Editing a minibinder against a DUF1963 protein

An isoleucine on one of the target's strands sat at the centre of this site, paired with the binder's backbone and surrounded by its hydrophobic side chains. The target was a DUF1963 domain-containing protein from Bacillaceae, and the binder had 78 residues. All structures and binding effects here came from computation, not experiment.

Target: MDYQPVTSGDYRFEKIFSEDIDWEEIVDEENNTELGELYDDLCKDQGHKIGGYPFFTQTDPREWEEKYQQHDILLLQIDTDDSLNIMWGDSGVANFFIKKEDLLNLDFSNVIYNWDCY

Starting binder: QRFVFRLYPFGGLPGKNNESEILKLMIKVRKPIYEKIKKEIKNGSEETKETLEALVKAMEALDELLEEYEEEEKKAKQ

A model of the two together, with the target as the first chain:
Amino acid sequence: MDYQPVTSGDYRFEKIFSEDIDWEEIVDEENNTELGELYDDLCKDQGHKIGGYPFFTQTDPREWEEKYQQHDILLLQIDTDDSLNIMWGDSGVANFFIKKEDLLNLDFSNVIYNWDCY
Amino acid sequence: QRFVFRLYPFGGLPGKNNESEILKLMIKVRKPIYEKIKKEIKNGSEETKETLEALVKAMEALDELLEEYEEEEKKAKQ
């Protein structure tokens, strides 16, 4: 089973990594690729996922939106997908979250979701 | 079919890195998600309807994955 490292869109990302990391450093001069872009590609943050860490097209609302408080566990991510005729607004993404305690108790009555788009 | 969804351990839960355990949990998540869809359809505008249609299609893909998992479990117990 592969692990997904914390994705750059997760509100906890900057608390996990050193402030000394220059995510805007160019690491592929031919394509003008920034270190952060390479990190995101290696994480495979976009797409359909069960578990792992979320991708957002906007900022992660879990840091400041009260109804999302403590919903730190990603259950399901559903991305825009032309082959399935799935579209979230302007090429966006949807995520379902649960509180850690609720998941440990197998209580799915308080699952919440968020979707966003460009 | 399985490659539609990538499967990862749930973040912050130790010891939950088994594909079958993740899929078993997702079987229980389907009903709460469908109830949210039903509620939003009743309250929806046209834009909400498009969003919920996307969610229904994604849940159908998840249902197919979970049905394949359940069939494989039955065969493994022979």

That isoleucine was target I50. The binder's F5 to F10 stretch ran alongside it, while two binder helices covered a neighbouring surface that included target W88, F96 and F108. Each design was made from, and compared with, the working design, meaning the best so far.

With F5Y and F10Y, predicted affinity decreased, and no reliable pose emerged. Binder F5 had lain against target H48, K49, I50 and L76, and F10 in a hydrophobic patch including target I50, I73, L75 and L103. A hydroxyl is costly to bury without a partner, which may have mattered at either position.

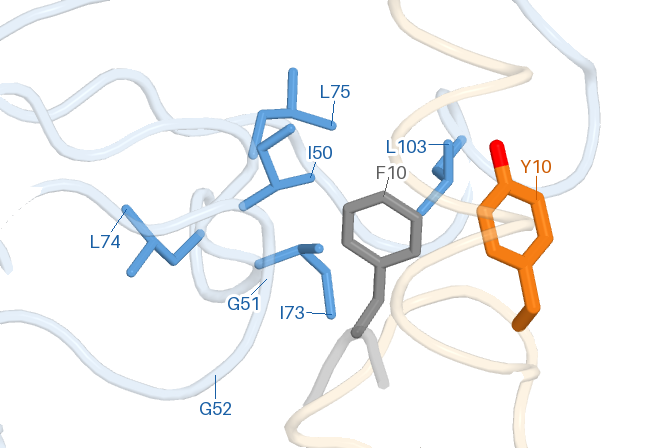
F10Y overlaid on the earlier pose near target I50, I73, L75 and L103, with the old side chain gray, the new one orange and the target's residues blue. Throughout, dashed lines are the polar contacts of just the one model drawn; a bond that most other predictions lack is treated as absent in the text.

R6E with T51I was predicted to destabilize the complex and left the pose uncertain. Binder R6 had hydrogen-bonded to the backbone of target K44 and Q46, a donor role glutamate cannot fill. Binder T51, on the second helix, had touched target W88 and W115, where isoleucine may have been too bulky.

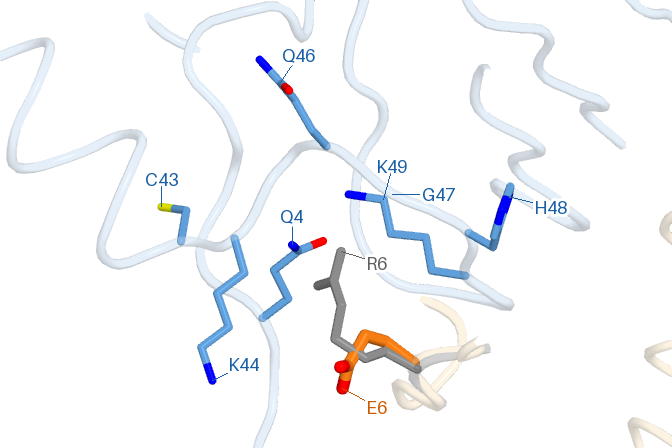
R6E beside target K44, Q46 and K49.

Pairing F5Y with R6S lowered predicted affinity, again without a dependable pose. Serine probably could not reach the target backbone that arginine had bonded to, though the added hydroxyl at binder position 5 could also have been responsible.

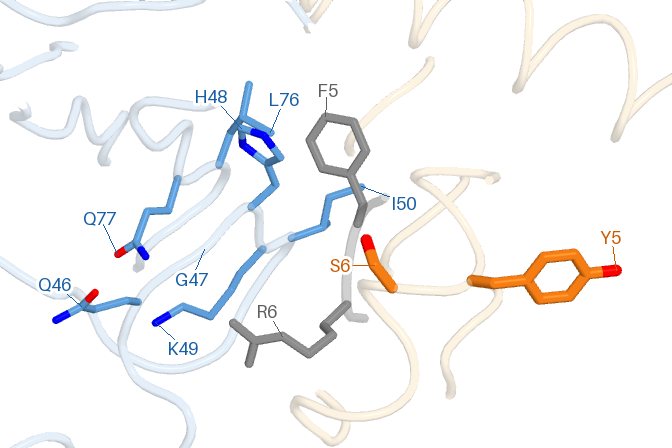
R6S and F5Y overlaid on the earlier pose near target Q46, H48, K49 and I50.

L13A, N17I and L55M together were predicted to destabilize the complex, which could not be modelled with confidence. Alanine offered less surface than the binder's loop leucine had presented to target K100, L103 and L104. Isoleucine could not repeat binder N17's hydrogen bond to target Y3, and methionine put a more flexible chain where L55 had met target W88 and F96. Any of these might have contributed.

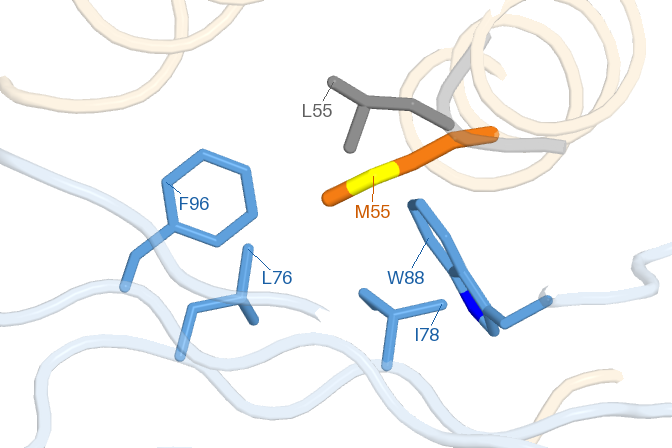
L55M near target W88 and F96.

For R6Q with T51I, predicted affinity fell and the binder's placement was unclear. Glutamine can donate hydrogen bonds, but it is shorter than arginine and may have missed the backbone of target K44 and Q46. Since T51I came along again, the arginine's own contribution stayed unresolved.

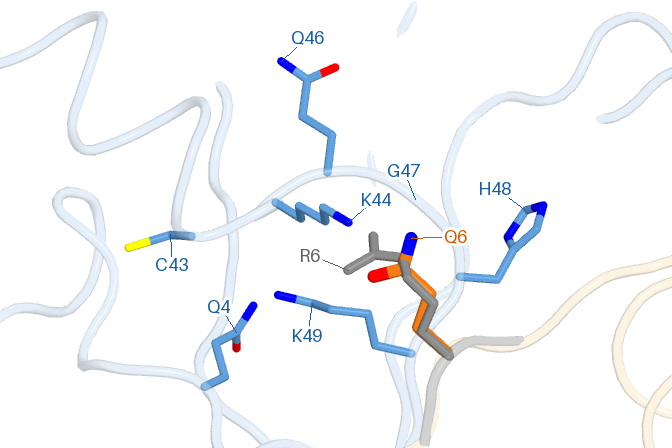
R6Q beside target K44, Q46 and K49.

The combination of P9N, L25R and T51V decreased predicted affinity and gave no trustworthy pose. Binder P9 had rested on target M1 and Y3 while bonding to G52 through its backbone, so losing the rigid ring may have loosened that loop. L25R brought charge to a contact with target L103, and T51V removed a hydroxyl beside the target's tryptophans.

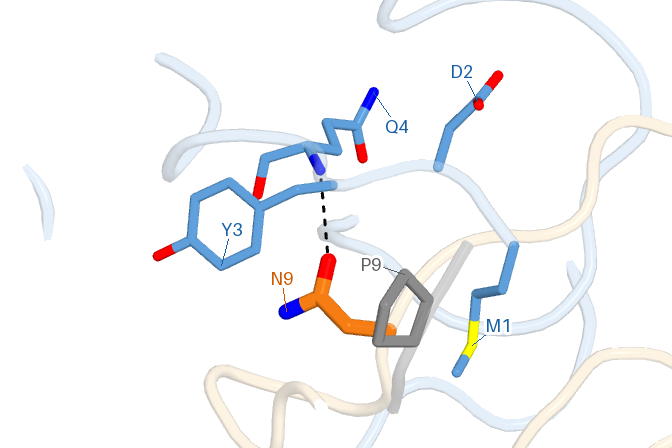
P9N near target M1 and Y3.

L7F and V29S were predicted to destabilize the complex, with the pose left in doubt. Binder L7 had leaned on target I50, and phenylalanine at least kept that position hydrophobic. V29, on the first helix, had met target L75 and F108, nonpolar partners that a small polar serine would probably suit poorly.

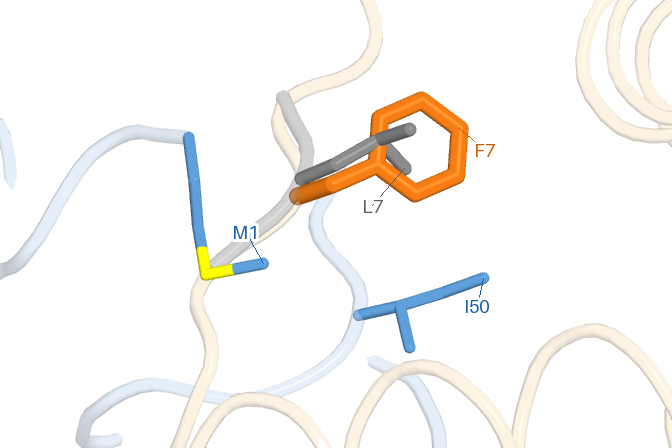
L7F next to target M1 and I50.

L7Y with T51S left predicted affinity about the same. The tyrosine still lay against target I50, and the serine still touched target W88 and W115. An aromatic ring could evidently fit at binder position 7, making V29S the likelier problem in the previous design. The working design stayed unchanged.

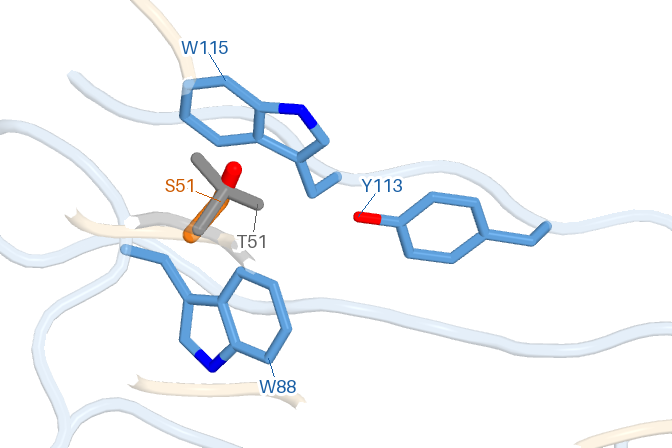
T51S near target W88 and W115.

Predicted affinity dropped with P9N, I33E and K36E, and no convincing pose was found. Besides removing the proline, these edits put an acid where binder I33 had touched target F96. They also replaced binder K36, which had donated a hydrogen bond to the backbone of target V111. Two new negative charges facing an acidic target were another plausible cost.

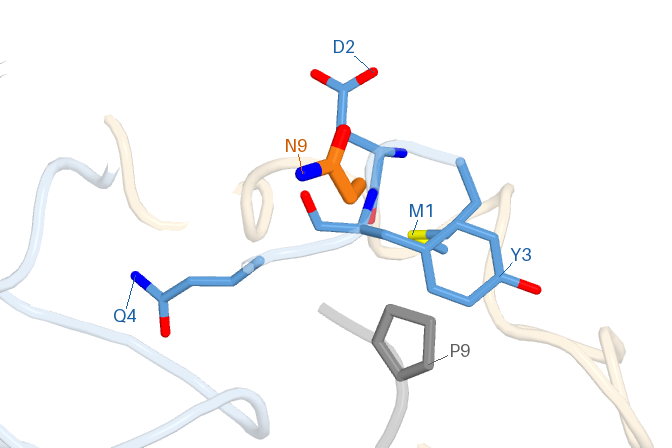
P9N overlaid on the earlier pose near target M1 and Y3.

Y8L plus P9M was predicted to destabilize the complex, and the binding mode became uncertain. Binder Y8 had spread across target D2, Y3, Q4, K49, G51 and G52. Leucine lacks that broad, flat face, and methionine lacks proline's rigidity, so both may have disturbed the backbone pairing with target I50 and G52.

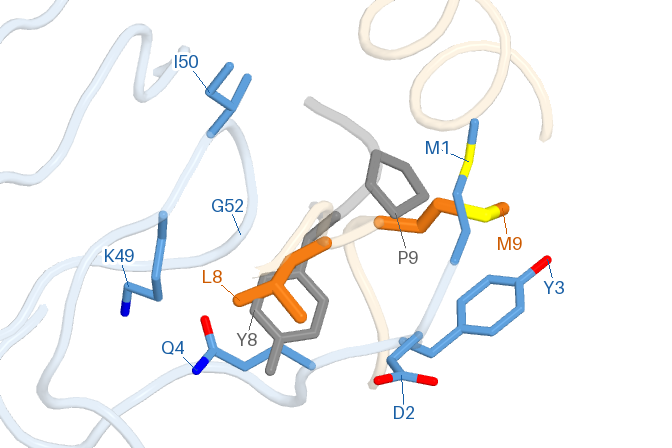
Y8L and P9M near target Y3, Q4, K49 and G52.

F5Q and L25F reduced predicted affinity, with no credible pose to inspect. Glutamine brought a polar amide to the binder position facing target I50 and L76, a likely mismatch. The larger ring at binder position 25 might also have crowded target L103.

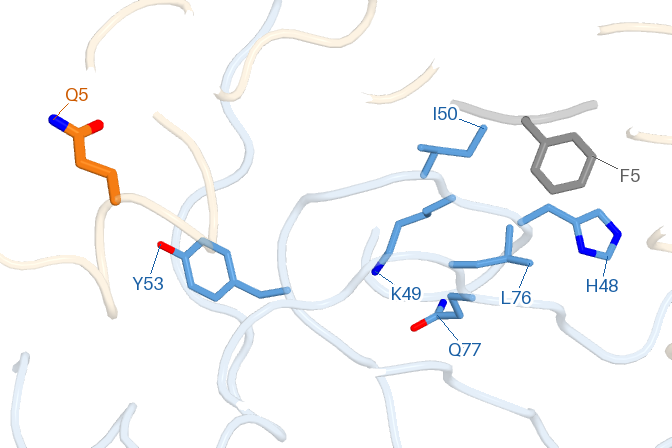
F5Q overlaid on the earlier pose near target H48, I50 and L76.

When F5S was combined with Y8L, predicted affinity decreased and the pose was unreliable. Both of the binder's aromatic rings flanking target K49 were gone. Lost nonpolar cover around the paired strands was a reasonable explanation, though the edits could not be judged separately.

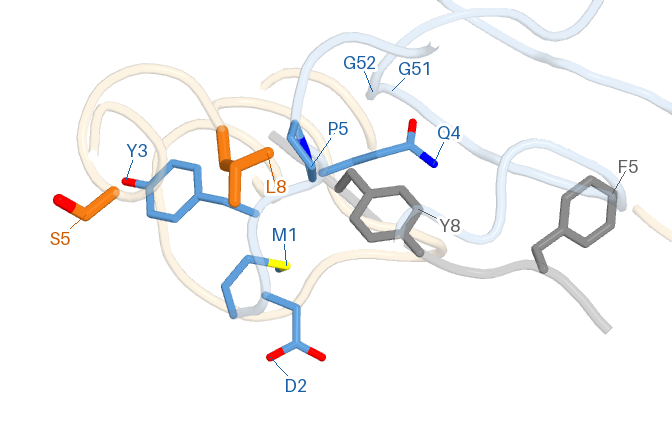
Y8L and F5S overlaid on the earlier pose, with target D2, Y3, Q4 and G52 drawn.

With F3L, G11N and P32V, predicted affinity increased greatly. Binder G11 had only grazed the target, whereas asparagine hydrogen-bonded to the backbone of target G52 and lay against Y53. Binder position 32 shifted its contact from target F108 to V111, and removing a proline may have steadied the first helix. Position 3 made no lasting contact before or after. Elsewhere, binder F5 gained target I78 and V29 gained target L76. The new hydrogen bond was an attractive explanation, but it was not isolated. All three edits were carried into the new working design.

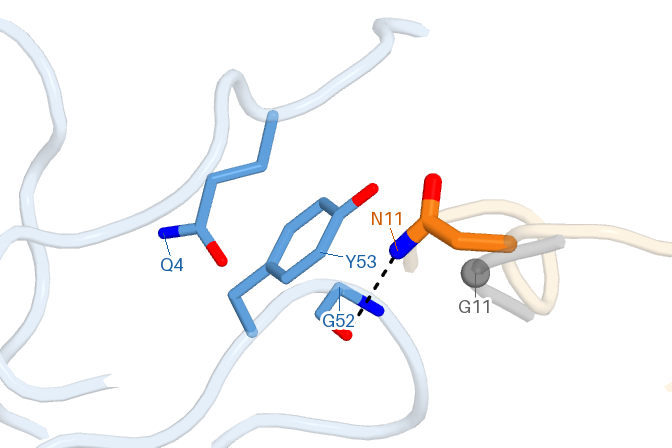
G11N beside target G52 and Y53.

F5N with K57L was predicted to destabilize the complex severely, and no pose could be trusted. Binder F5 had by now been in contact with target H48, I50, L76 and I78, a largely nonpolar setting ill suited to asparagine. Binder K57 had lain along target N85 and I86, so its replacement may have added to the loss.

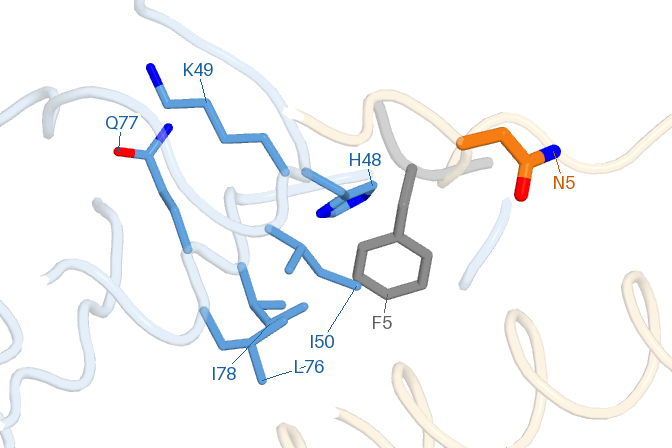
F5N near target H48, I50, L76 and I78.

L7A and M26F brought a large decrease in predicted affinity. Alanine only brushed target D2 and I50, while the new phenylalanine kept methionine's contact with I50. Binder F5 lost target L76 and I78, and binder V4 lost target H48. Fresh contacts from binder Q1 and L3 did not compensate, suggesting that packing around the strand mattered more.

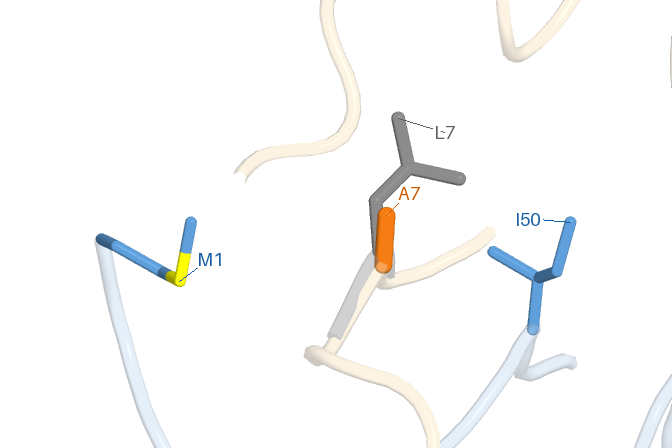
L7A next to target M1 and I50.

For R6H with L7A, predicted affinity fell steeply. Histidine eased the like-charge proximity of binder R6 to target K49, but lost the hydrogen bonds to target K44 and Q46 and the backbone pairing with H48. Alanine no longer reached target I50, and binder F5 again came away from target L76 and I78. Beside the tolerated tyrosine, both alanine designs suggested that position 7 needed bulk.

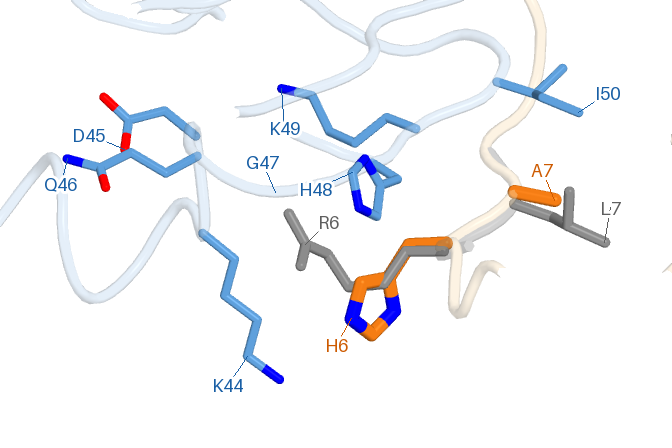
R6H and L7A near target K44, Q46, K49 and I50.

K36D, L55V and A58M were predicted to destabilize the complex strongly. Aspartate gave up the lysine's contact with target Y113 and scarcely met V111. On the second helix, valine lost target Y113 but gained I78 and I86, and methionine added target L84 and I86. Meanwhile binder F5 lost target I78 and V29 lost target L76, so the new packing may have displaced more useful contacts.

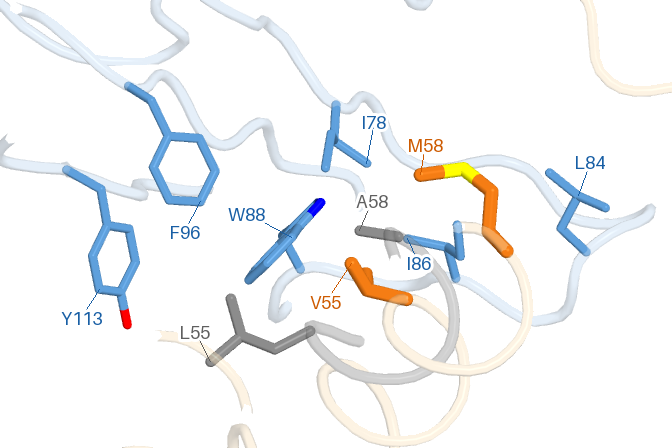
L55V and A58M among target I78, L84, I86, W88 and Y113.

N11G, N18S and I33M lowered predicted affinity. Returning to glycine removed the hydrogen bond to target G52 and most of the contact with Y53, and binder F10 lost target L74. Binder position 18 only skimmed target M1 either way, while methionine kept target F96 and added L76. This supported a role for the asparagine at position 11, although the accompanying edits left room for doubt.

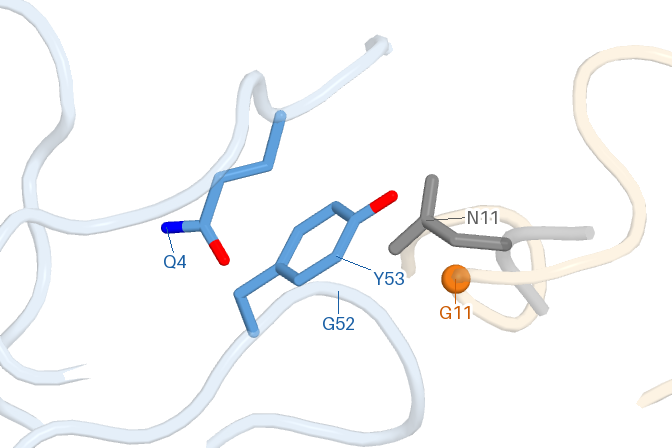
N11G beside target G52 and Y53.

F5I with K16M was predicted to stabilize the complex. Isoleucine kept target H48 and I50 and gained K49, while giving up L76 and I78. Binder L3 now met target H48, I78 and L84, apparently taking over part of the ring's role, and binder V4 left H48. In the binder's loop, methionine reached target L103, where lysine had made no steady contact. Either change in hydrophobic packing could have explained the gain, and both edits were kept.

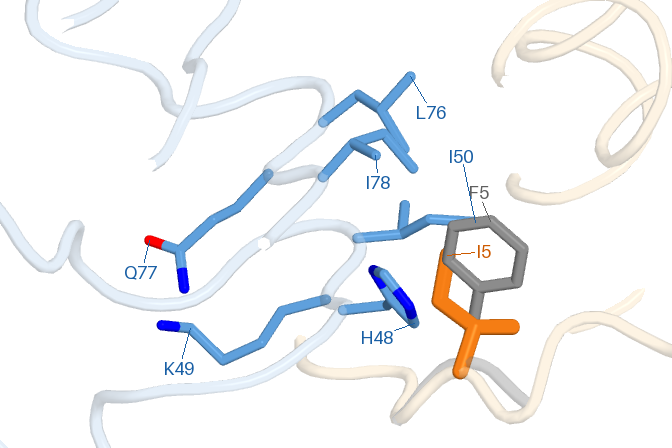
F5I near target H48, K49, I50 and I78.

That design was the best overall. It carried F3L, F5I, G11N, K16M and P32V, with a confidently modelled interface and much higher predicted affinity than the start.

Final binder: QRLVIRLYPFNGLPGMNNESEILKLMIKVRKVIYEKIKKEIKNGSEETKETLEALVKAMEALDELLEEYEEEEKKAKQ

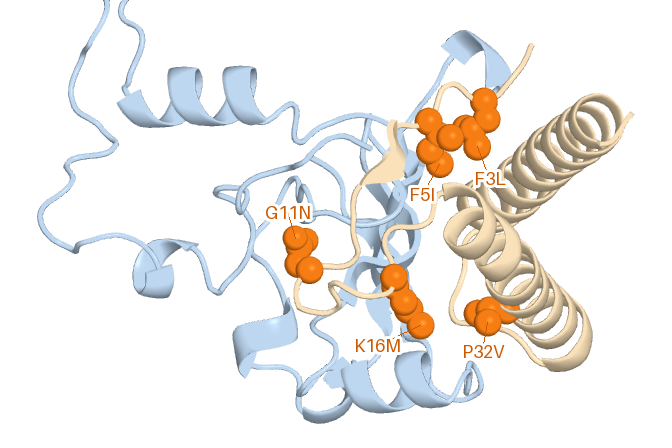
The final complex, with the target pale blue, the binder pale orange and the side chains that differ from the start as orange spheres.

Since every design combined edits, the preferences at single positions were inferences. The predictions favored a binder strand paired with target H48 to G52, with hydrophobic cover around I50. On the binder, that meant isoleucine or phenylalanine at 5, a long hydrogen-bond donor such as arginine at 6, and leucine or tyrosine at 7. Binder Y8, P9 and F10 were best left alone, followed by an asparagine at 11 to bond with the target's backbone.

Around that core, the predictions favored nonpolar binder residues at 3 for target I78 and L84, at 13 and 16 for target L103, and at 29, 32 and 33 for target L75, F96, F108 and V111. Threonine or serine suited binder position 51 near the target's tryptophans, with leucine at 55 and alanine at 58. The choices to avoid, on these predictions, were polar side chains at binder 5 or 29, alanine at 7, isoleucine or valine at 51, and acids at 6, 33 or 36.